Side-chain swaps in a minibinder against an AraC/XylS-type helix-turn-helix protein

A histidine near the C-terminus, flanked by isoleucine and leucine, marks the binding site on the target, an HTH araC/xylS-type domain-containing protein from an Acidobacteriota bacterium. All structures and effects on binding described here come from computation, and none is measured.

Target sequence: MLWSSRPINTKAFDYYPSLRKVREHFEISYAEPLSLAAAAAIASLEAKHFSKVFRKKVGIGFKEWMDVVRIGKAMDAIQAEYQSLSDIAFAVGFQDLRTFQRAFKEHAHMRPREYRREIMIHLDNPQVV

Starting binder, 92 residues: SRERLRASLRFYLDPSDYSIREHIRRVQQRLLRELAARAFDRGDYDATLRYYRRYLAIVDSFSPEEKARLDRDLARKLRVYRQLREALARMA

Structure prediction before any mutation:
């Protein structure tokens, strides 16, 4: 499940096979680094062209989109069972906790700890989820 | 069913349709339903009803009359399951 405060044209991945290949790859490999050049190669496009087409068709830049996917995976992890936020950050592909917290706050408008507290507010034991 | 398939395919949500607060509310609802289901699976029908009532308290898509009906329907069904479990325990 992917949530974001930003408009994303998800139909672009249905209409453009080159972009769909990138999404299909990254949804499996989201925890691994993926450079712009590597993503462009998956799309069979030159890197500058890929970057421009992605932004135009999807509505946000490629690097920003990767963060959105990774934050969505982090939200799923927070909803599942208790894990430290550091473990979650690395599991979804961030290189350090500070970068994760900033990306999370940028896209969710709250810190990951606050998000966890909010989704569990009605539960008897938040560790049981 | 087709409705269950649609629910399982909700990989991407359109963020322009609702806020982070609505996302959180939907997550809270799902977690409460899951806890109620787990409580039901373990035979804890008091916890089942407790979690479901909390779910009804935060959902805004049902009228008060619909919520009252759903509450009564579940409570009635759980009474039957409790009676069956007690009957099976007497056979052991």
């Amino acid at each position: 499940m992917l949530w974001s405060s930003r408009p994303i044209n998800t139909k672009a991945f249905d209409y453009y096979p080159s972009l769909r290949k990138v999404r299909e790859h990254f949804e499996i490999s989201y925890a691994e680094p993926l450079s712009l050049a590597a993503a462009a190669a998956i799309a069979s496009l030159e890197a500058k062209h890929f970057s421009k087409v992605f932004r135009k068709k999807v509505g946000i830049g490629f690097k920003e989109w990767m963060d959105v996917v990774r934050i969505g995976k982090a939200m799923d992890a927070i909803q599942a069972e208790y894990q430290s936020l550091s473990d979650i950050a690395f599991a979804v592909g961030f290189q350090d906790l500070r970068t994760f917290q900033r990306a999370f706050k940028e896209h969710a408008h709250m810190r990951p700890r606050e998000y966890r507290r909010e989704i569990m507010i009605h539960l008897d034991n938040p560790q049981v989820v | 069913s087709r409705e269950r398939l649609r629910a399982s395919l909700r990989f991407y949500l359109d963020p322009s349709d609702y806020s982070i607060r609505e996302h959180i509310r939907r997550v809270q609802q799902r977690l409460l339903r899951e806890l109620a289901a787990r409580a039901f699976d373990r035979g804890d029908y008091d916890a089942t009803l407790r979690y479901y009532r909390r779910y009804l308290a935060i959902v805004d898509s049902f009228s008060p009359e619909e919520k009252a009906r759903l509450d009564r329907d579940l409570a009635r069904k759980l009474r039957v399951y409790r009676q069956l479990r007690e009957a099976l325990a007497r056979m052991a």

The binder's second helix lies along target Gln79, Tyr115, Glu118, Ile119, His122 and Leu123, while its third helix meets target His122 and Asp124. Swaps are always in the binder. Each variant is compared with the template, the best design so far, and its swaps are carried forward only where stated.

(1) Predicted affinity for the target after Gln28Met/Arg38Lys: sharply reduced. Binder Gln28 hydrogen-bonds to the backbone of target Glu118 and rests against Ile119 and His122, whereas binder Arg38 only grazes target Val128 and Val129. The variant has no reliable binding mode. Methionine cannot donate the amide's hydrogen bond, which may contribute.

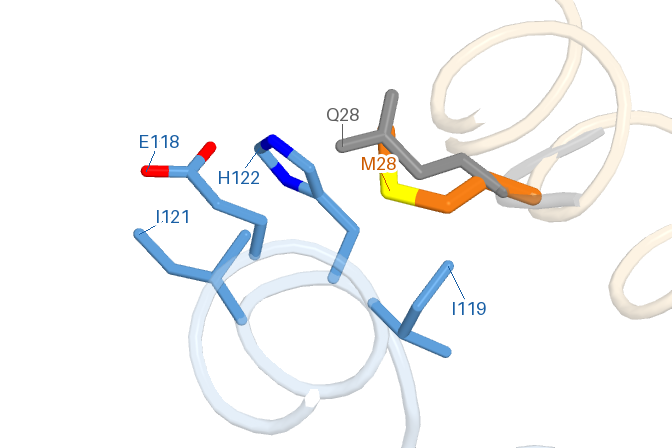
Gln28Met, with the old side chain in gray, the new one in orange, and target Glu118, Ile119, Ile121 and His122 in blue. Each close-up shows one of several predicted models, with close polar atoms joined by dashes; the text goes by what most predictions agree on, which may be fewer bonds.

(2) Computed for Leu31Val/Ile58Val: much weaker binding. Binder Leu31 lies against target Leu123 and Val129, and binder Ile58 against target His122. No dependable complex emerges after the swaps, perhaps because the shorter valines fill the interface less well.

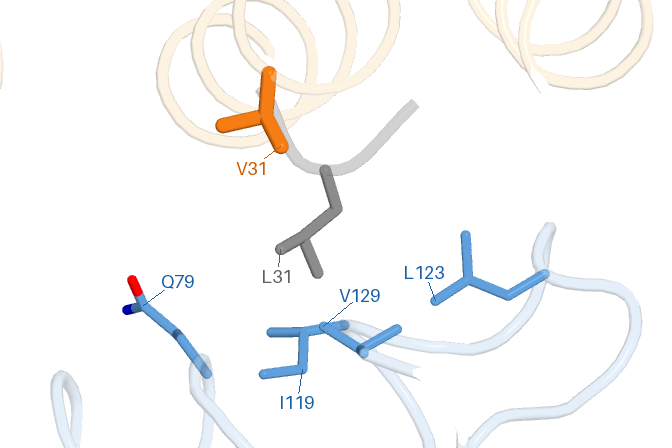
Leu31Val, overlaid on the template's pose, with target Gln79, Ile119, Leu123 and Val129.

(3) Arg10Tyr/Arg54Met is expected to lower affinity greatly. Binder Arg10 has no lasting target contact, but Arg54 hydrogen-bonds to the backbone of target His122 and forms a salt bridge with Asp124. Methionine can do neither, a plausible reason why the variant cannot be placed with confidence.

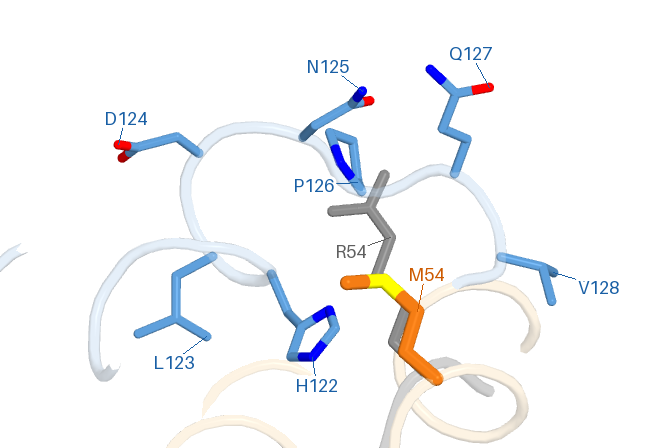
Arg54Met beside target His122 through Val128.

(4) Predicted affinity after Arg30Glu/Leu31Glu: greatly reduced. In the template, binder Arg30 hydrogen-bonds to target Gln79, and binder Leu31 covers nonpolar surface. The variant's position on the target is uncertain. One carboxylate replaces a hydrogen-bond donor and the other faces hydrophobic residues, so either could be costly.

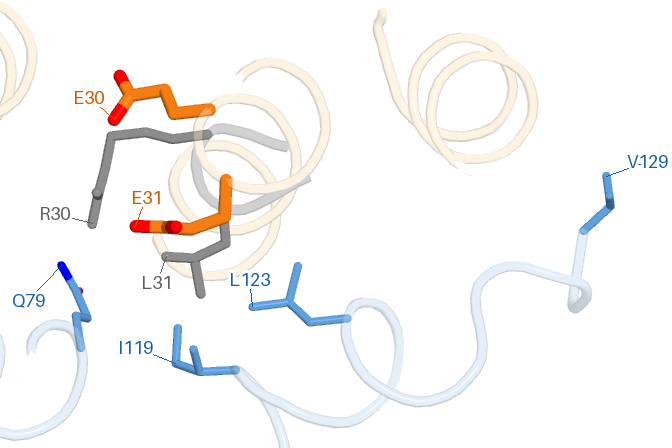
Arg30Glu and Leu31Glu with target Gln79, Ile119, Leu123 and Val129.

(5) Computed for Leu13Glu/Pro15Gly/Leu35Glu: tighter binding. In the binder's loop, Glu13 now brushes target Ile8 and Thr10, while Gly15, like the proline, makes no steady contact. Binder Glu35 keeps the leucine's contact with target Leu123. As the complex shifts, binder Leu31 gains target Ile119 and binder Tyr51 gains target Leu123. This added packing may explain the gain, though no single swap can be credited. The variant becomes the template.

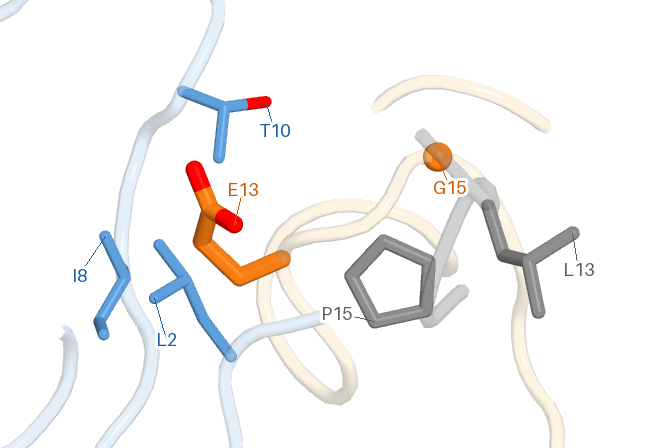
Leu13Glu and Pro15Gly, with the old binder overlaid on the new pose, near target Leu2, Ile8 and Thr10.

(6) Arg10Leu/Ile20Val/Tyr51Trp is expected to lower affinity. Binder position 10 stays clear of the target, and Val20 retains contact with target Trp3. Binder Trp51 still meets target Leu123 but gives up the tyrosine's hydrogen bonding to the side chain and backbone of Asp124. Binder Arg50 and Arg54 also lose their salt bridges to that aspartate, suggesting that the larger ring disturbs this polar cluster.

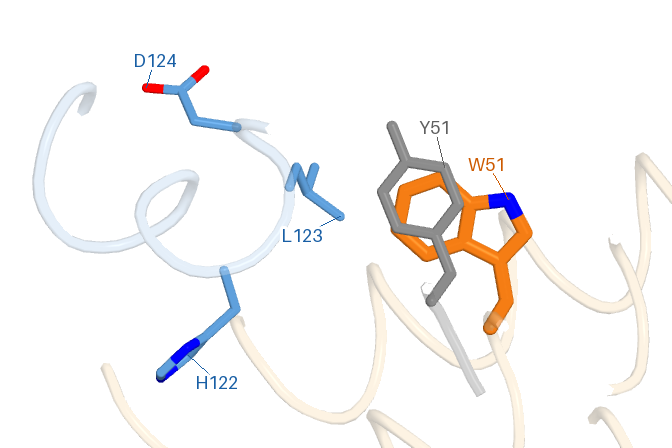
Tyr51Trp with target His122, Leu123 and Asp124.

(7) Predicted affinity after Leu9Ala/Ile24Glu/Arg30Asn: sharply reduced. Binder Leu9 has no steady contact, Ile24 nestles among target Met110, Tyr115, Glu118 and Ile119, and binder Arg30 reaches target Gln79. No convincing complex forms. A carboxylate probably suits this largely nonpolar patch poorly, especially beside target Glu118, and asparagine may be too short for Gln79.

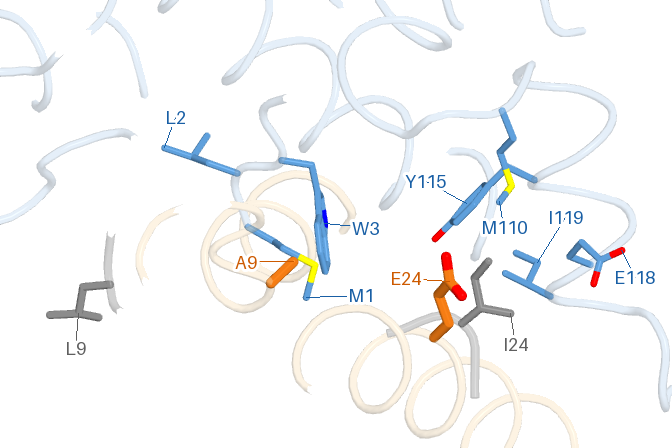
Ile24Glu and Leu9Ala, overlaid on the template's pose, with target residues including Trp3, Met110, Tyr115, Glu118 and Ile119.

(8) Computed for Arg10Gln/Leu32Met/Arg54Lys: weaker binding. Binder Gln10 makes no steady contact, Met32 stays on target His122 and Leu123, and binder Lys54 preserves the arginine's hydrogen bond and salt bridge. Binder Tyr18 gains packing and a backbone hydrogen bond with target Trp3, but binder Leu31 leaves target Leu123. That loss may outweigh the new contacts.

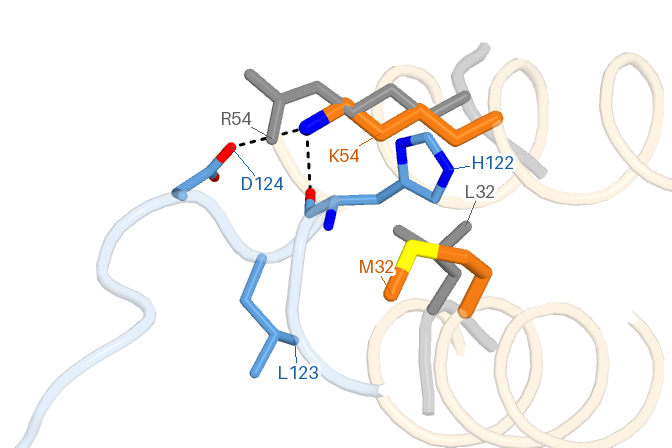
Arg54Lys and Leu32Met with target His122, Leu123 and Asp124.

(9) Leu32Met/Tyr51Asn is expected to reduce affinity. Binder Met32 holds target His122 but no longer Leu123. Binder Asn51 only skims target Asp124, without the tyrosine's hydrogen bonding or its packing on Leu123. The small amide apparently cannot span the same distance.

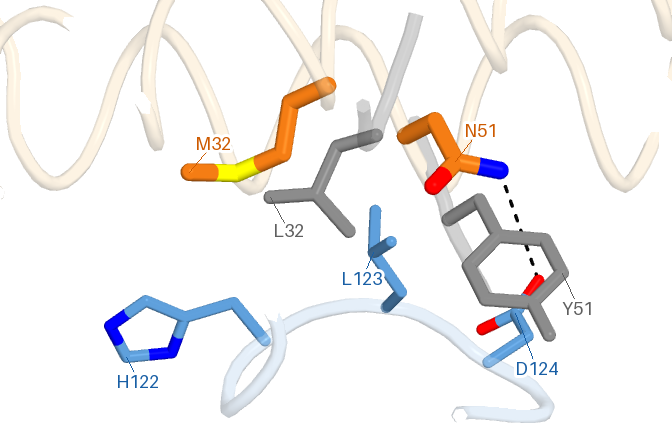
Tyr51Asn and Leu32Met with target His122, Leu123 and Asp124.

(10) Predicted affinity after Leu31Phe/Arg50Trp: reduced. Binder Phe31 keeps target Ile119 and Leu123 and adds Gln79. Binder Trp50 trades a salt bridge with target Asp124 for packing on His122, Asp124, Asn125 and Pro126. Binder Tyr51 moves from target Asp124 to Asn125, and binder Arg54 loses its salt bridge. The extra aromatic surface seems not to repay the lost polar interactions.

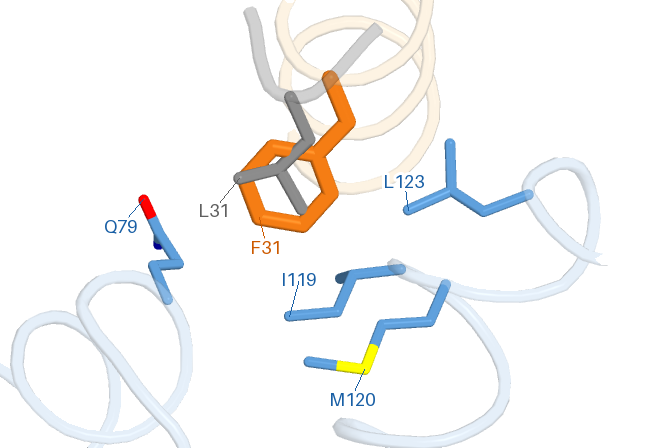
Leu31Phe with target Gln79, Ile119, Met120 and Leu123.

(11) Computed for Glu13Ala/Leu31Lys/Arg54Ala: far weaker binding. Binder Ala13 and Ala54 have no steady contacts. Binder Lys31 abandons target Ile119 and Leu123 for Ile121, a hydrogen bond to the Gln79 backbone and a salt bridge with Glu81. Binder Gln28 loses target His122, and binder Leu32 slides from target His122 and Leu123 to Ile121. The helix appears to slip out of register.

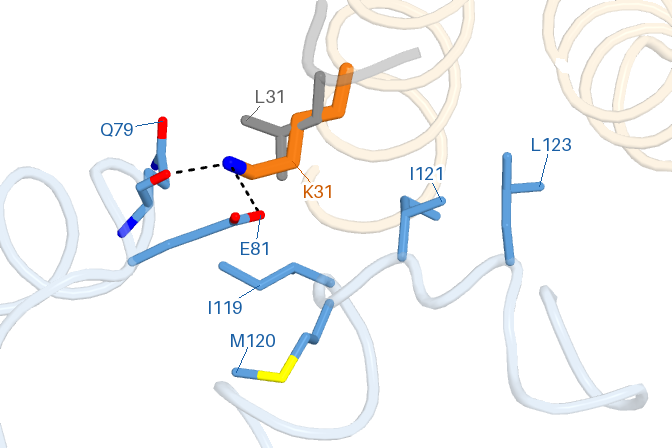
Leu31Lys with target residues including Gln79, Glu81, Ile119, Ile121 and Leu123.

(12) Asp14Gln/Ile20Phe/Leu31Ala is expected to lower affinity substantially. Binder Gln14 loses a faint contact with target Met1. Binder Phe20 spreads beyond target Trp3 to Met75, Ala108, His109, Met110 and Tyr115. However, binder Ile24 loses target Met110 and Ile119, and binder Ala31 retains only target Leu123. The ring may displace its neighbour while alanine leaves a gap.

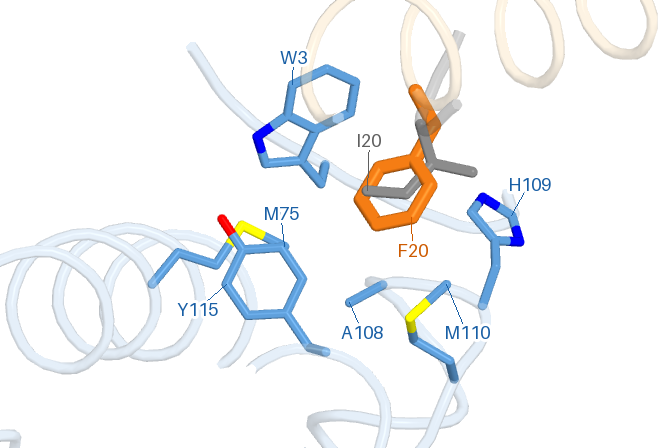
Ile20Phe with target Trp3, Met75, Ala108, His109, Met110 and Tyr115.

(13) Predicted affinity after Glu13Leu/Leu31Lys/Ile58Val: reduced. Binder Leu13 grazes target Thr10, and binder Val58 stays on target His122. Binder Lys31 again bonds to target Gln79 and Glu81, now keeping Leu123 but still losing Ile119. The penalty is milder than in variant 11, possibly because binder Arg54 remains.

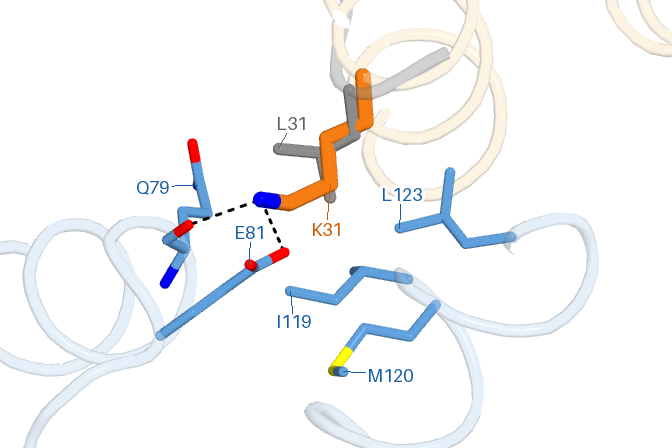
Leu31Lys with target Gln79, Glu81, Ile119, Met120 and Leu123.

(14) Computed for Glu13Gln/Gln28His/Tyr51His: much weaker binding. Binder Gln13 rests on target Thr10, and binder His28 reproduces the glutamine's contacts, including the hydrogen bond to target Glu118. Binder His51, however, has no lasting contact. Binder Leu31, Arg50 and Ile58 lose target Ile119, Asp124 and His122, respectively. Without the tyrosine, the third helix may be less firmly seated.

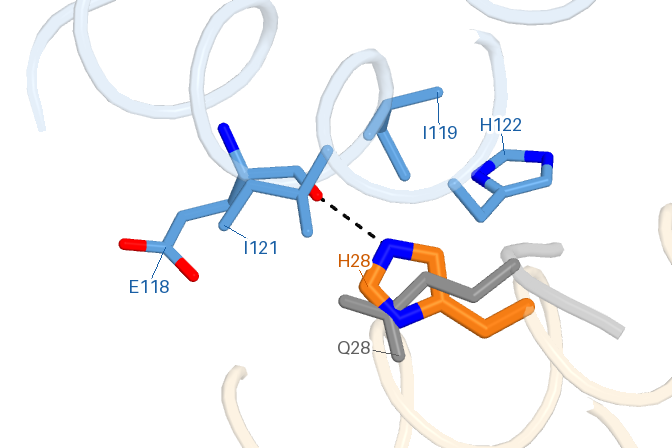
Gln28His with target Glu118, Ile119, Ile121 and His122.

(15) His23Leu/Ile24Asp/Arg50Lys is expected to cut affinity sharply. Binder His23 lies against target Trp3 and Tyr115 and hydrogen-bonds to the latter, which leucine cannot do. Binder Asp24 brings charge to the isoleucine's nonpolar patch, whereas Lys50 conserves the charge that pairs with target Asp124. No reliable complex is obtained, as with the acidic swap at position 24 in variant 7.

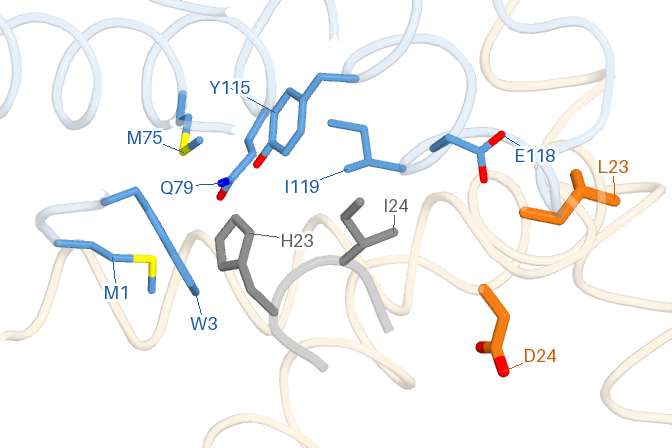
His23Leu and Ile24Asp, overlaid on the template's pose, with target residues including Trp3, Tyr115, Glu118 and Ile119.

(16) Predicted affinity after Asp17Lys/Glu35His: improved. Binder position 17 has no steady contact before or after, and His35 lies on target Leu123 as the glutamate did. The binder repositions, but these contacts do not explain the gain. Both swaps remove negative charge, which might help near the target's acidic residues. This variant becomes the template.

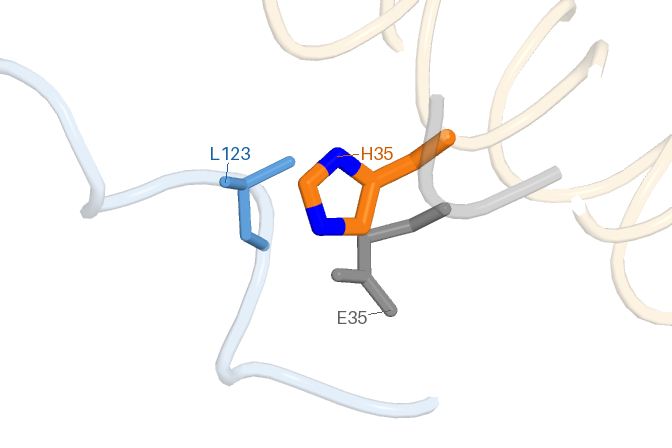
Glu35His beside target Leu123.

(17) Computed for Ser8Ala/Leu31Asn: weaker binding. Binder position 8 remains off the interface. Binder Asn31 keeps target Leu123 but exchanges packing on Ile119 for a hydrogen bond to its backbone. As with lysine here, a new polar bond seems a poor substitute for the leucine's fit.

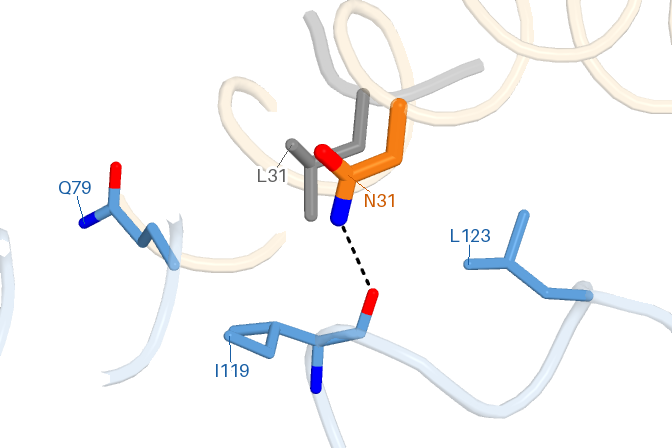
Leu31Asn with target Gln79, Ile119 and Leu123.

(18) Ala7Glu/Leu9Gln/Leu32Met is expected to lower affinity. Binder positions 7 and 9 have no steady contacts in either design, and Met32 keeps target His122 and Leu123. The complex nevertheless shifts, separating binder Leu31 from target Ile119, so the effect may be indirect.

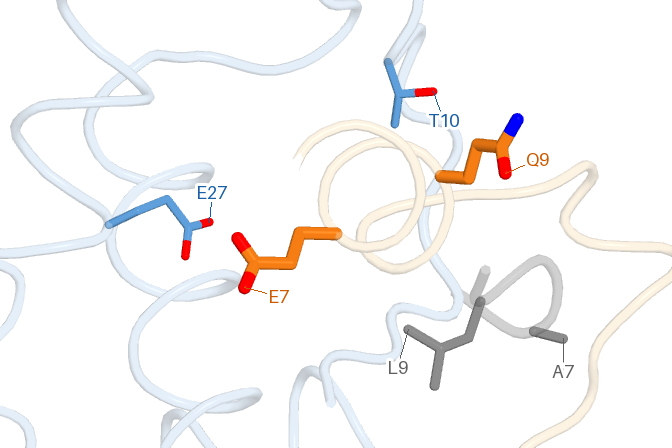
Leu9Gln and Ala7Glu, with the old binder overlaid on the new pose, and target Thr10 and Glu27.

(19) Predicted affinity after Leu9Gln/His35Lys: greatly reduced. Binder Gln9 stays off the interface, and Lys35 keeps contact with target Leu123. Yet binder Leu31 loses target Ile119, and binder Tyr51 loses target Leu123, undoing the packing gained in variant 5. Both variants with Gln9 lose the Ile119 contact, hinting that the leucine supports the binder's own structure.

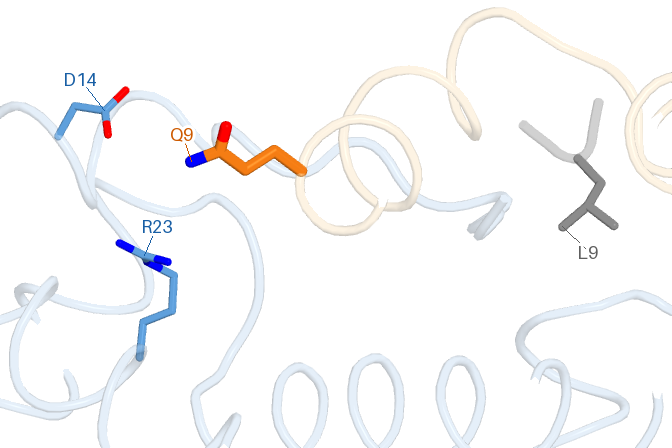
Leu9Gln, with the old binder overlaid on the new pose, and target Asp14 and Arg23.

The best design is variant 16, which carries Leu13Glu/Pro15Gly/Asp17Lys/Leu35His relative to the start. It has a confidently modelled interface and is predicted to bind far more tightly than the starting binder.

Final sequence: SRERLRASLRFYEDGSKYSIREHIRRVQQRLLREHAARAFDRGDYDATLRYYRRYLAIVDSFSPEEKARLDRDLARKLRVYRQLREALARMA

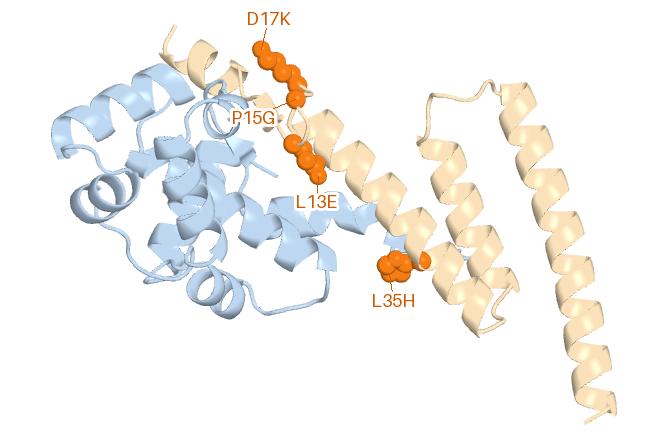
The final complex, with the target in pale blue, the binder in pale orange, and side chains that differ from the start as orange spheres.

Because swaps always come in groups, preferences at single positions are inferences. The predictions favor hydrophobic packing along target Met110, Tyr115, Ile119, His122 and Leu123, supplied by binder Ile24, Val27, Leu31, Leu32 and Ile58. Leucine appears best at position 31, where every variant with a smaller, larger, polar or charged residue fares worse. Binder His35 and Tyr51 also cover target Leu123. Toward the target's N-terminus, binder Phe11, Ile20 and His23 meet target Trp3, and binder Tyr12 pairs with the backbone of target Leu2.

Around this core, the predictions favor hydrogen-bonding side chains of suitable reach: binder His23 for target Tyr115, binder Arg30 for target Gln79, and binder Gln28 and Arg54 for the backbones of target Glu118 and His122. Losing contact with target Asp124 accompanies several setbacks, but the final interface does without it. The predictions disfavor acids at binder position 24, methionine at 32, replacement of Tyr51 or Leu9, and new contacts won at the expense of packing on target Ile119 and Leu123.